# Designing a minibinder for an HI0074 family protein

The target is a bacterial nucleotidyltransferase substrate binding protein of the HI0074 family, possibly just one domain of it. Its site is a mostly helical surface where a hydrophobic patch lies among charged side chains.

Target sequence: MALDRLLSDLKNAFSRLKESYDKTINSQNTADYSFFRDSTIQRFEFTIEILWKTVKEFLKLKEGIECRSPKSCIRDFFGSGYLSSQDVVTLLEAIDDRNLTSHTYHEEVADKIFQNIKKYLPVIKSVINEIEKNI

Starting binder, 82 residues: MSAKEKREAQYLEALEFAASLFKEDLAQAKDKEYIEILYKKIQTIQKSLHNNFAPEGGKKMDELKEKYKKKLKEDYEKAMAR

Backbone model:
Amino acid sequence: MALDRLLSDLKNAFSRLKESYDKTINSQNTADYSFFRDSTIQRFEFTIEILWKTVKEFLKLKEGIECRSPKSCIRDFFGSGYLSSQDVVTLLEAIDDRNLTSHTYHEEVADKIFQNIKKYLPVIKSVINEIEKNI
Amino acid sequence: MSAKEKREAQYLEALEFAASLFKEDLAQAKDKEYIEILYKKIQTIQKSLHNNFAPEGGKKMDELKEKYKKKLKEDYEKAMAR
Repeated sequence: MALDRLLSDLKNAFSRLKESYDKTINSQNTADYSFFRDSTIQRFEFTIEILWKTVKEFLKLKEGIECRSPKSCIRDFFGSGYLSSQDVVTLLEAIDDRNLTSHTYHEEVADKIFQNIKKYLPVIKSVINEIEKNI
Repeated sequence: MSAKEKREAQYLEALEFAASLFKEDLAQAKDKEYIEILYKKIQTIQKSLHNNFAPEGGKKMDELKEKYKKKLKEDYEKAMAR
């Protein structure tokens, strides 16, 4: 089933994102920081892409809803009762940060996106858990 | 509480949380180009919240939308004036 594959891919992407995030935290104040940070941002971008596509497939199967964009899929996931008001805001911010990843040559943007990943990790995990609970 | 009242409460809660995030980000922002990026980012979040909670509008929803749009602009202008 396409949802099973997408969910598996999302779990793997989340695991890799968390790993690189932790390594980047441990590399602060070293020459390697920006390399680890930029790798983590790339994994974040990939994770967000898989997340909204997984939500899209889930909503199609469970709710009969066809969302067509990252933000509309997150809003429909919230509208179907799967997210809190704070989590929908956090995920909308994550999508905007994913869109900013092409501008990470600006160091303050890259650092802020990286800092924000701390608050995105638990919400991404919550999405995974909520989907698993309902399939 | 009615379905309409629940949606209004959810919209207000989300708007307040978004406003608090913008204030925190502005306190840490170092240059005016980044402040502009933050302002645009929160504007898109407010638009997305409106599209989800209040697509048809209504008096109370319109009042909340304009209140938080004005608050955002005021916080942005204060940050740009630093």

All structures and binding effects here, however believable, are computed rather than measured.

The target's patch includes F78, V89 and L92, with R75 at its edge, while E93, D96, D97, E108 and K112 form a charged stretch. The binder meets this surface with two helices and their connecting loop. Each step makes one or more replacements in the parent, the best binder so far.

## Step 1. A14V/D25Y

What happens when A14V/D25Y enlarges two side chains in helix 1?

The variant is predicted to bind far more weakly, so the parent stays. In the parent, A14 grazes target S85 and V89, and D25 forms a salt bridge with target K112. The variant cannot be placed reliably on the target, and the effects of the two replacements cannot be separated.

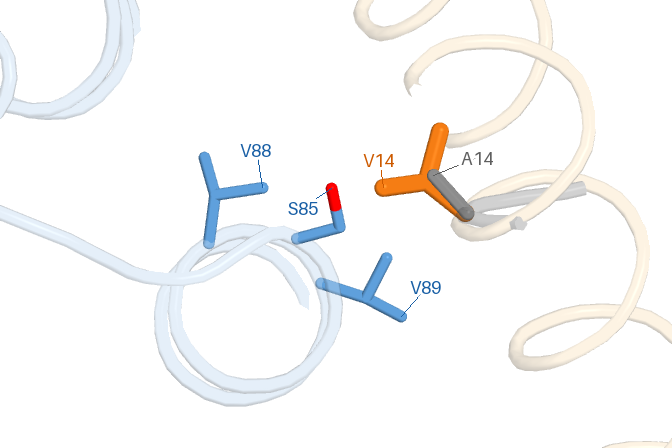
A14V overlaid on the parent's pose, with the old side chain in gray, the new one in orange and target S85, V88 and V89 in blue. Here and below, any dashes link polar atoms that lie close in one sampled model; the description keeps to bonds found in a majority of the models.

## Step 2. K30R/L49D

How does the binder fare with K30R/L49D, in the loop and helix 2?

It is predicted to bind more weakly, and the pair is dropped. The parent's K30 makes a backbone hydrogen bond to target E108, while L49 rests against target V89. No dependable pose emerges for the variant. A carboxylate beside valine seems the likelier problem, since arginine preserves the loop's charge.

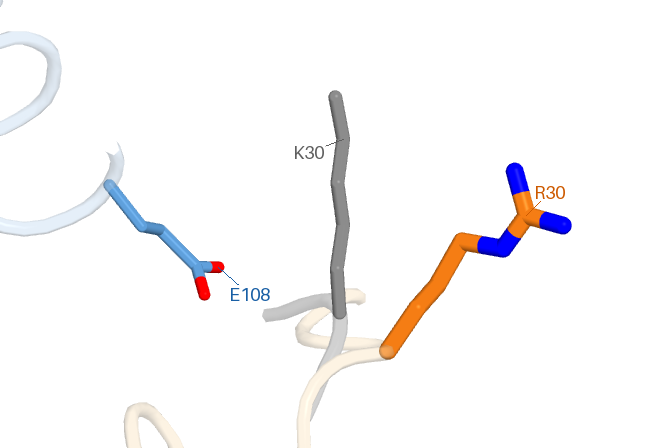
K30R overlaid on the parent's pose, with target E108.

## Step 3. D25A

What does D25A, in helix 1, do on its own?

This variant is predicted to bind far more weakly and is set aside. Alanine cannot make the aspartate's salt bridge to target K112, and the binder's placement becomes uncertain. Although D25 lies near the like charge of target E93, a polar side chain able to reach this charged area appears to matter.

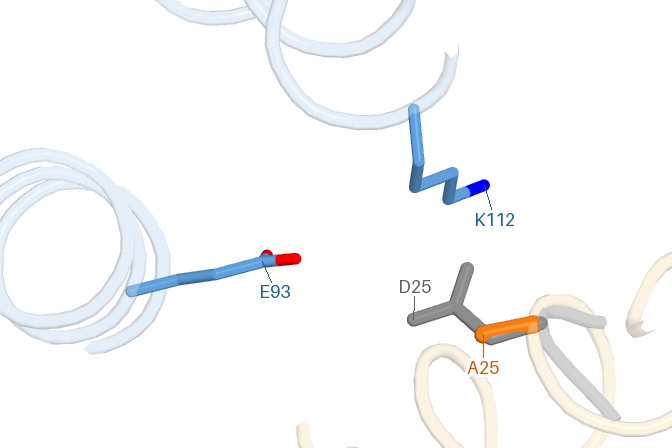
D25A superimposed on the parent's pose, with target E93 and K112.

## Step 4. I42W

What follows when I42W puts a large aromatic ring in helix 2?

The design is predicted to bind far more tightly and becomes the parent. I42 has no consistent target contact, whereas W42 lies against target E93, probably filling space that isoleucine cannot reach. Elsewhere, binder Q28 and S48 gain hydrogen bonds to target K112 and K71, respectively. Binder F53 also meets target S85, while K41 loses touch with target D96.

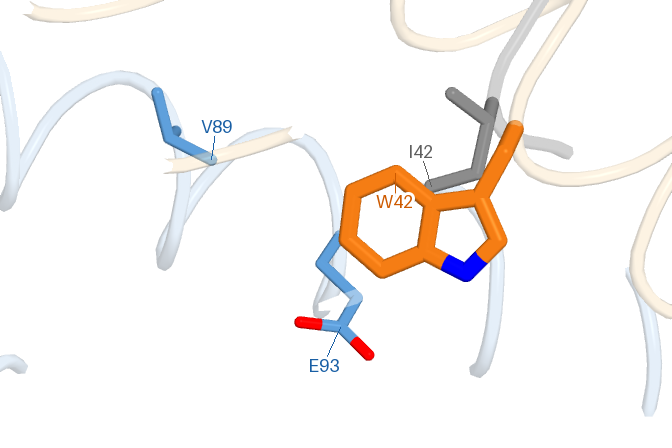
I42W with target V89 and E93.

## Step 5. A14R

How does helix 1 respond to A14R?

Predicted binding is far weaker, so alanine stays. A14 sits at the edge of contact with target S85 and V89, and the arginine variant has no trustworthy pose. A long, charged side chain is probably hard to accommodate against the hydrophobic patch.

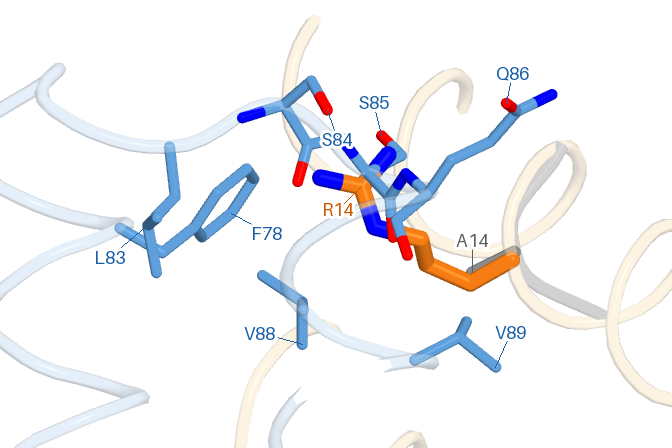
A14R overlaid on the parent's pose, with target residues including F78, S85, V88 and V89.

## Step 6. S48D

What is the effect of adding a negative charge to helix 2 with S48D?

The variant is predicted to bind more tightly, and D48 is carried forward. Serine's hydrogen bond to target K71 gives way to a salt bridge, and contact with target L92 persists. The new charge pair apparently outweighs any repulsion from nearby target D96.

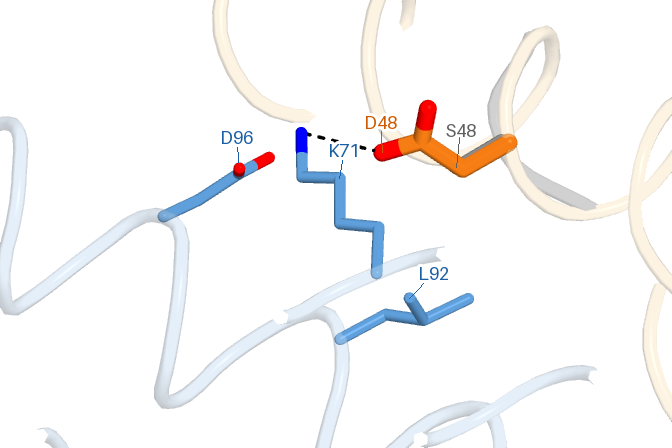
S48D with target K71, L92 and D96.

## Step 7. K30R

What happens when the loop receives K30R alone?

Predicted binding is about the same, and the parent keeps lysine. Arginine loses some packing against target E108 but retains the backbone hydrogen bond, which needs no particular side chain. This points to L49D as the trouble in step 2, although the parent has since changed.

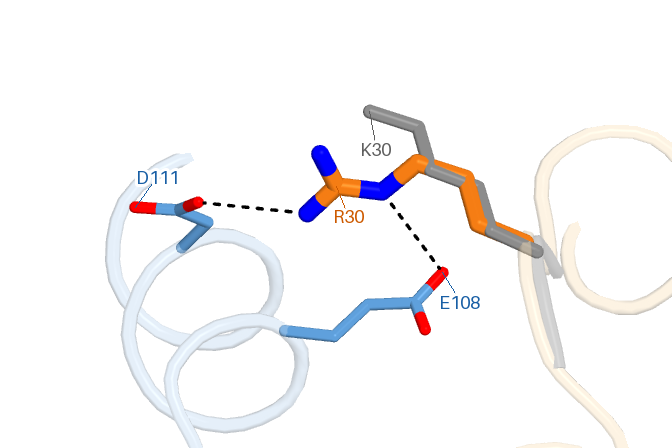
K30R with target E108 and D111.

## Step 8. A18L

How does the added hydrophobic bulk of A18L play out in helix 1?

With leucine, the design is predicted to bind more weakly, so A18 remains. Both side chains only brush target V89. The added bulk earns no new interaction, but the contacts do not explain the decline.

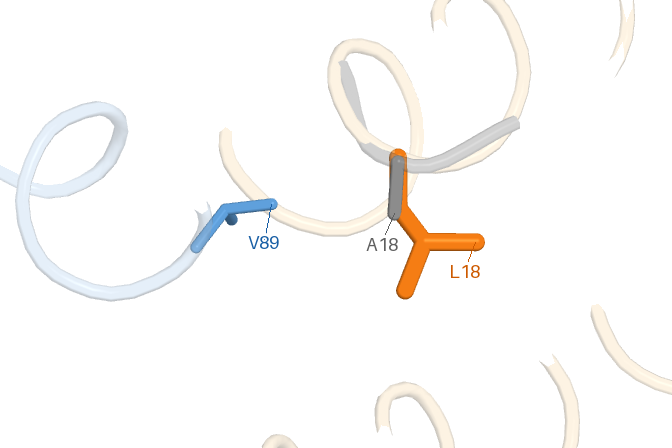
A18L with target V89.

## Step 9. F53K

What comes of exchanging a ring for a charge in helix 2, through F53K?

The lysine variant is predicted to bind far more weakly and is discarded. F53 nestles against target F78, S85 and V88, whereas K53 finds no lasting partner. Losing this aromatic cover on the hydrophobic patch is the likely cause. New contacts elsewhere, including a salt bridge from binder D48 to target R75, do not compensate.

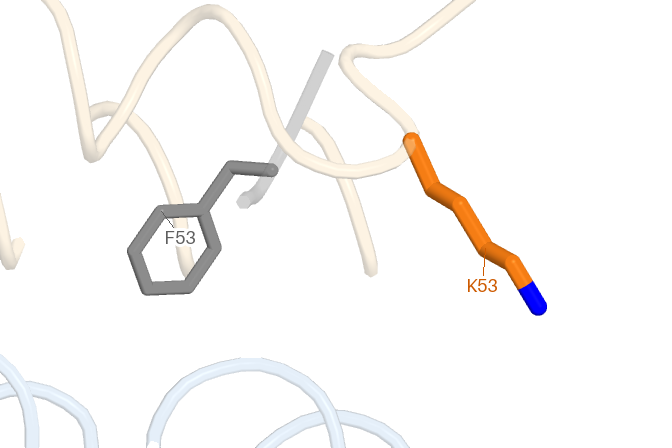
F53K with the parent overlaid on the new pose and no target residue near enough to draw.

## Step 10. L49M

What does the more flexible side chain of L49M do in helix 2?

It leaves predicted binding essentially unchanged, and leucine is retained. Methionine meets target V89 as leucine does, suggesting that either nonpolar chain serves. Binder I45 gains contact with target L92, and N51 a backbone hydrogen bond to target R75, without evident benefit.

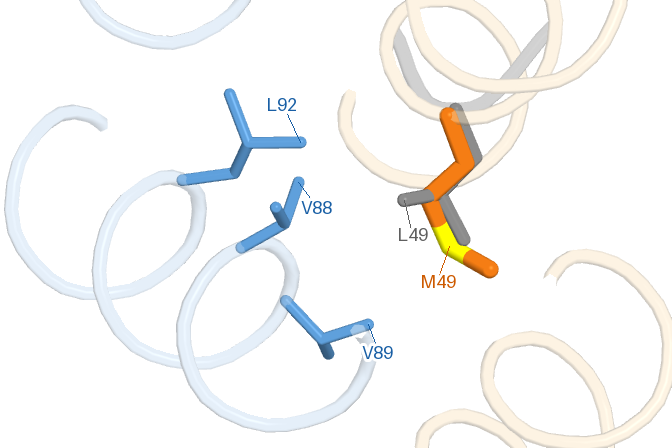
L49M with target V88, V89 and L92.

## Step 11. F17Q/L21F

What results when F17Q/L21F moves a phenylalanine one turn along helix 1?

The design is predicted to bind more weakly, and neither replacement is kept. Q17 preserves the ring's contacts with target Q86 and V89 and adds a hydrogen bond to the Q86 backbone. F21 presses against target V89, which L21 only skims. Binder E13 trades contact with target S85 for a hydrogen bond to Q86. Losing the nonpolar surface of F17 or crowding at position 21 could be responsible, but the contacts do not settle it.

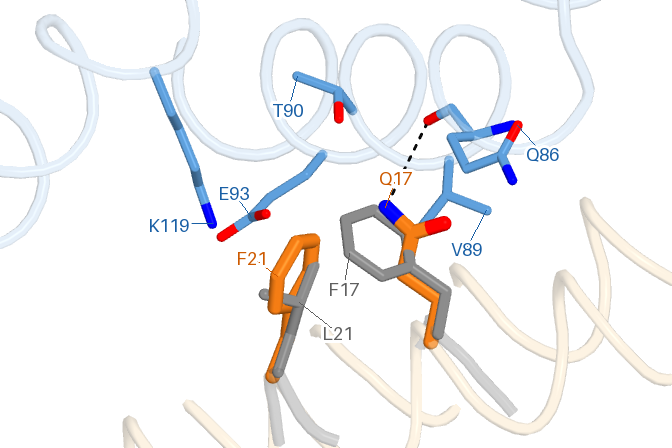
F17Q/L21F with target Q86, V89, T90, E93 and K119.

## Step 12. D31S/N52I

How does D31S/N52I, in the loop and helix 2, compare with the parent?

It is predicted to bind more tightly, and both replacements pass into the new parent. D31 holds a negative charge near target E108, whereas S31 hydrogen bonds to that residue through backbone and side chain. N52 touches target R75, while I52 also reaches F78, V88 and L92. Binder W42 and L49 gain contact with target V89 and L92, respectively. Relief of repulsion and fuller hydrophobic packing are both plausible reasons, and neither replacement can be credited alone.

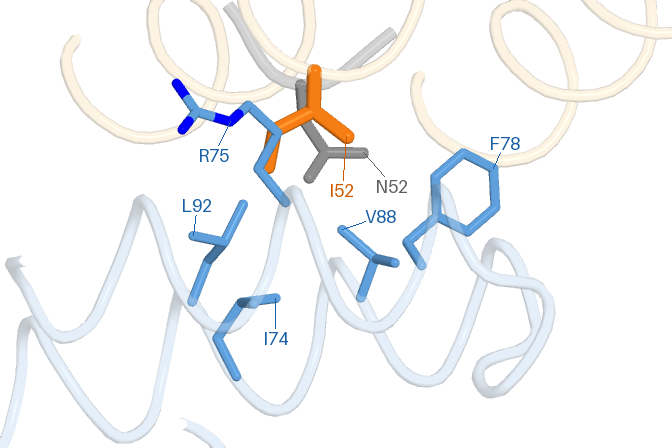
N52I with target I74, R75, F78, V88 and L92.

## Step 13. R7A/A14M

What happens when R7A/A14M shortens one helix 1 side chain and lengthens another?

Predicted binding hardly moves, so the parent stands. A7 gives up arginine's marginal contact with target F78. M14 settles against target F78, S85, V88 and V89, but binder L49 loses target L92, and I52 loses V88 and L92, so the packing may simply be redistributed. Methionine's fit suggests that charge, more than length, hurt A14R.

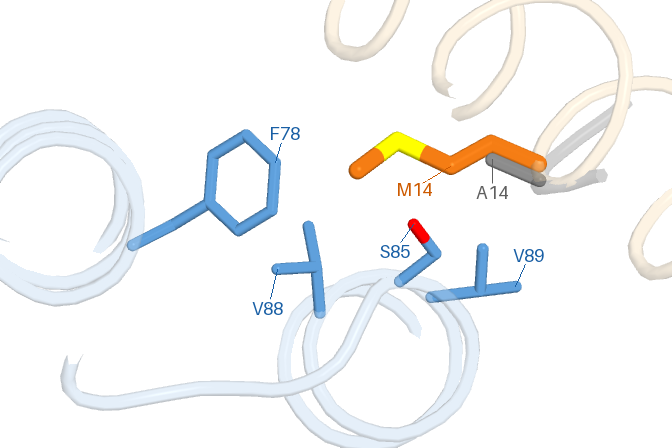
A14M with target F78, S85, V88 and V89.

## Step 14. D25Q

How does the binder fare when D25Q puts a neutral amide in helix 1?

It is predicted to bind about as tightly as the parent, which keeps D25. The salt bridge to target K112 disappears, as does binder Q28's hydrogen bond to that lysine. In exchange, Q25 hydrogen bonds to target E93, where aspartate faced a like charge. Alongside D25A in an earlier parent, this suggests that the position needs a polar interaction, though not necessarily a charge.

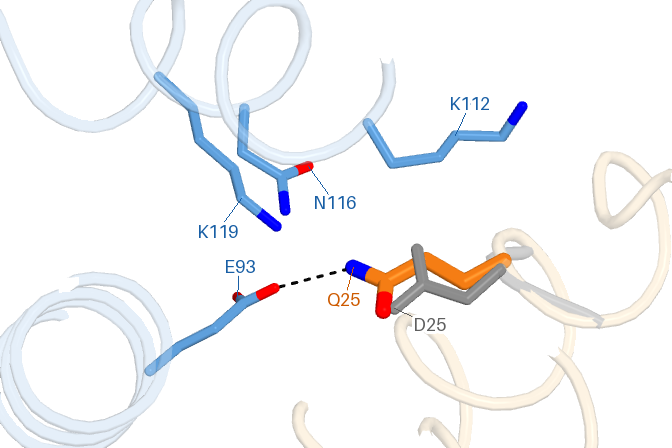
D25Q with target E93, K112, N116 and K119.

## Step 15. R7K/L21I

What is the outcome of R7K/L21I in helix 1?

There is no appreciable change in predicted binding, and the pair is not adopted. Old and new side chains alike only graze the target, position 7 at F78 and position 21 at V89, E93 and K119. Similar chemistry at the fringe probably matters little, even though binder K41 regains contact with target D96.

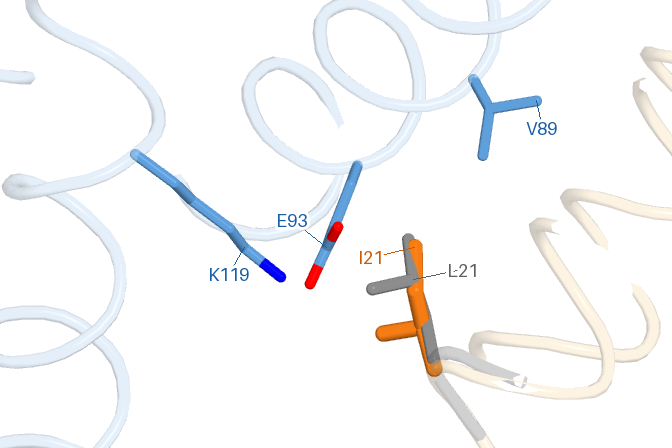
L21I with target V89, E93 and K119.

## Step 16. E33K

What does the charge reversal E33K do near the start of helix 2?

Predicted binding stays level, and glutamate remains. E33 hydrogen bonds to target H106, while K33 merely lies against it. That bond appears to contribute little, perhaps because water competes for it.

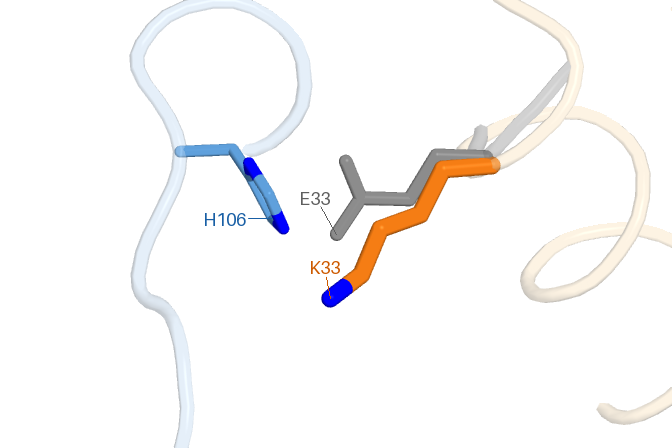
E33K with target H106.

## Step 17. L49R/I52M

How does helix 2 respond to L49R/I52M?

The variant is predicted to bind far more weakly, leaving the parent in place. R49 keeps leucine's contact with target V89 but loses L92. M52 retains target R75, F78 and L92 but loses V88. Binder Q10 and E13 also part from target F78 and S85. Charge on the hydrophobic patch is the likelier cause, consistent with the L49D and L49M variants, though I52M may contribute.

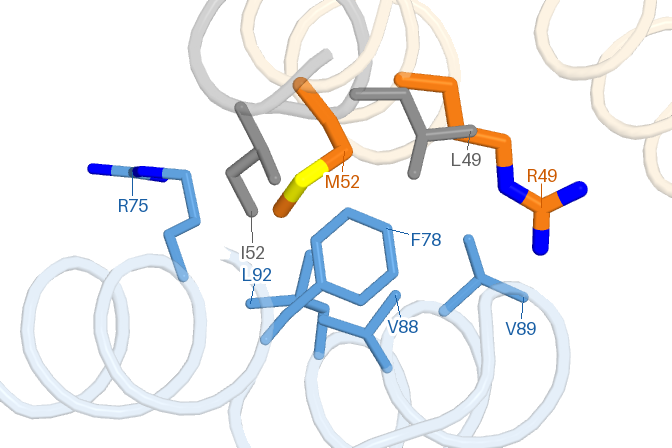
L49R/I52M with target R75, F78, V88, V89 and L92.

## Step 18. E33G

What follows when E33G removes a helix 2 side chain altogether?

The design is predicted to bind much as before, and the parent is kept. Glycine loses the hydrogen bond to target H106 and makes no persistent contact of its own. As with E33K, the bond appears dispensable.

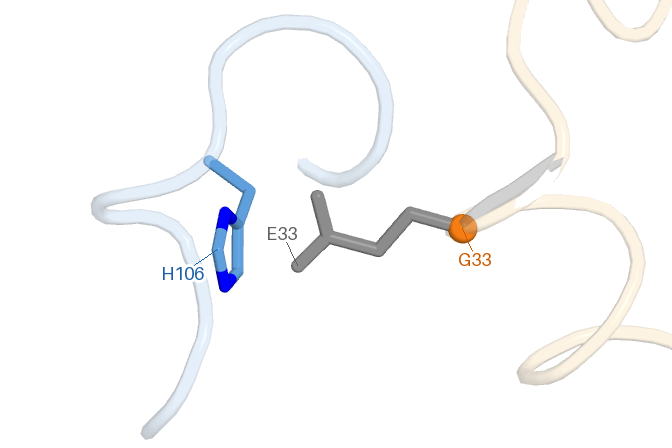
E33G with target H106.

## The resulting design

The best design carries D31S/I42W/S48D/N52I. It is predicted to bind far more tightly than the starting binder, and its interface is modelled with confidence.

Final sequence: MSAKEKREAQYLEALEFAASLFKEDLAQAKSKEYIEILYKKWQTIQKDLHNIFAPEGGKKMDELKEKYKKKLKEDYEKAMAR

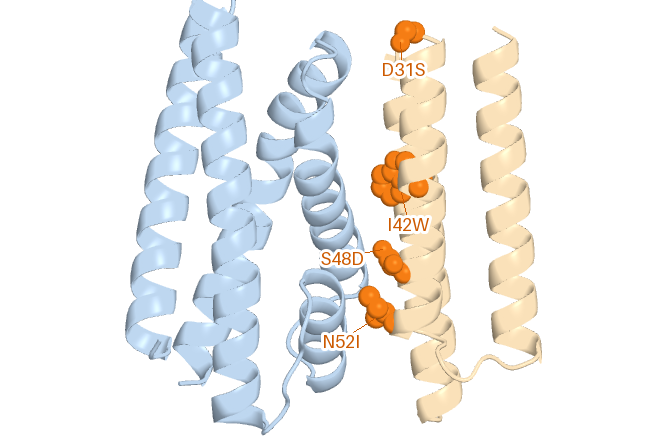
The whole final complex, with the target in pale blue, the binder in pale orange and side chains that differ from the start as orange spheres.

## What this target wants from a binder

The predictions favor nonpolar cover over target F78, V88, V89 and L92. The binder supplies it with leucine or methionine at 49, isoleucine at 52 (introduced together with S31) and phenylalanine at 53. F17 adjoins this group, though its contribution is not isolated. Tryptophan at 42, reaching target V89 and E93, is strongly favored over isoleucine.

Around that core, the predictions favor matched polar groups: aspartate at 48 for target K71, aspartate or glutamine at 25 for target K112 or E93, and possibly serine at 31 for target E108. Binder Y34, I37, K41 and I45 also line the interface but are never varied. Positions 7, 30 and 33 tolerate the replacements tried.

The predictions argue against charged side chains at binder positions 14, 53 and probably 49, which face the hydrophobic patch. They also disfavor leucine at 18, the F17Q/L21F pair and trimming position 25 to alanine.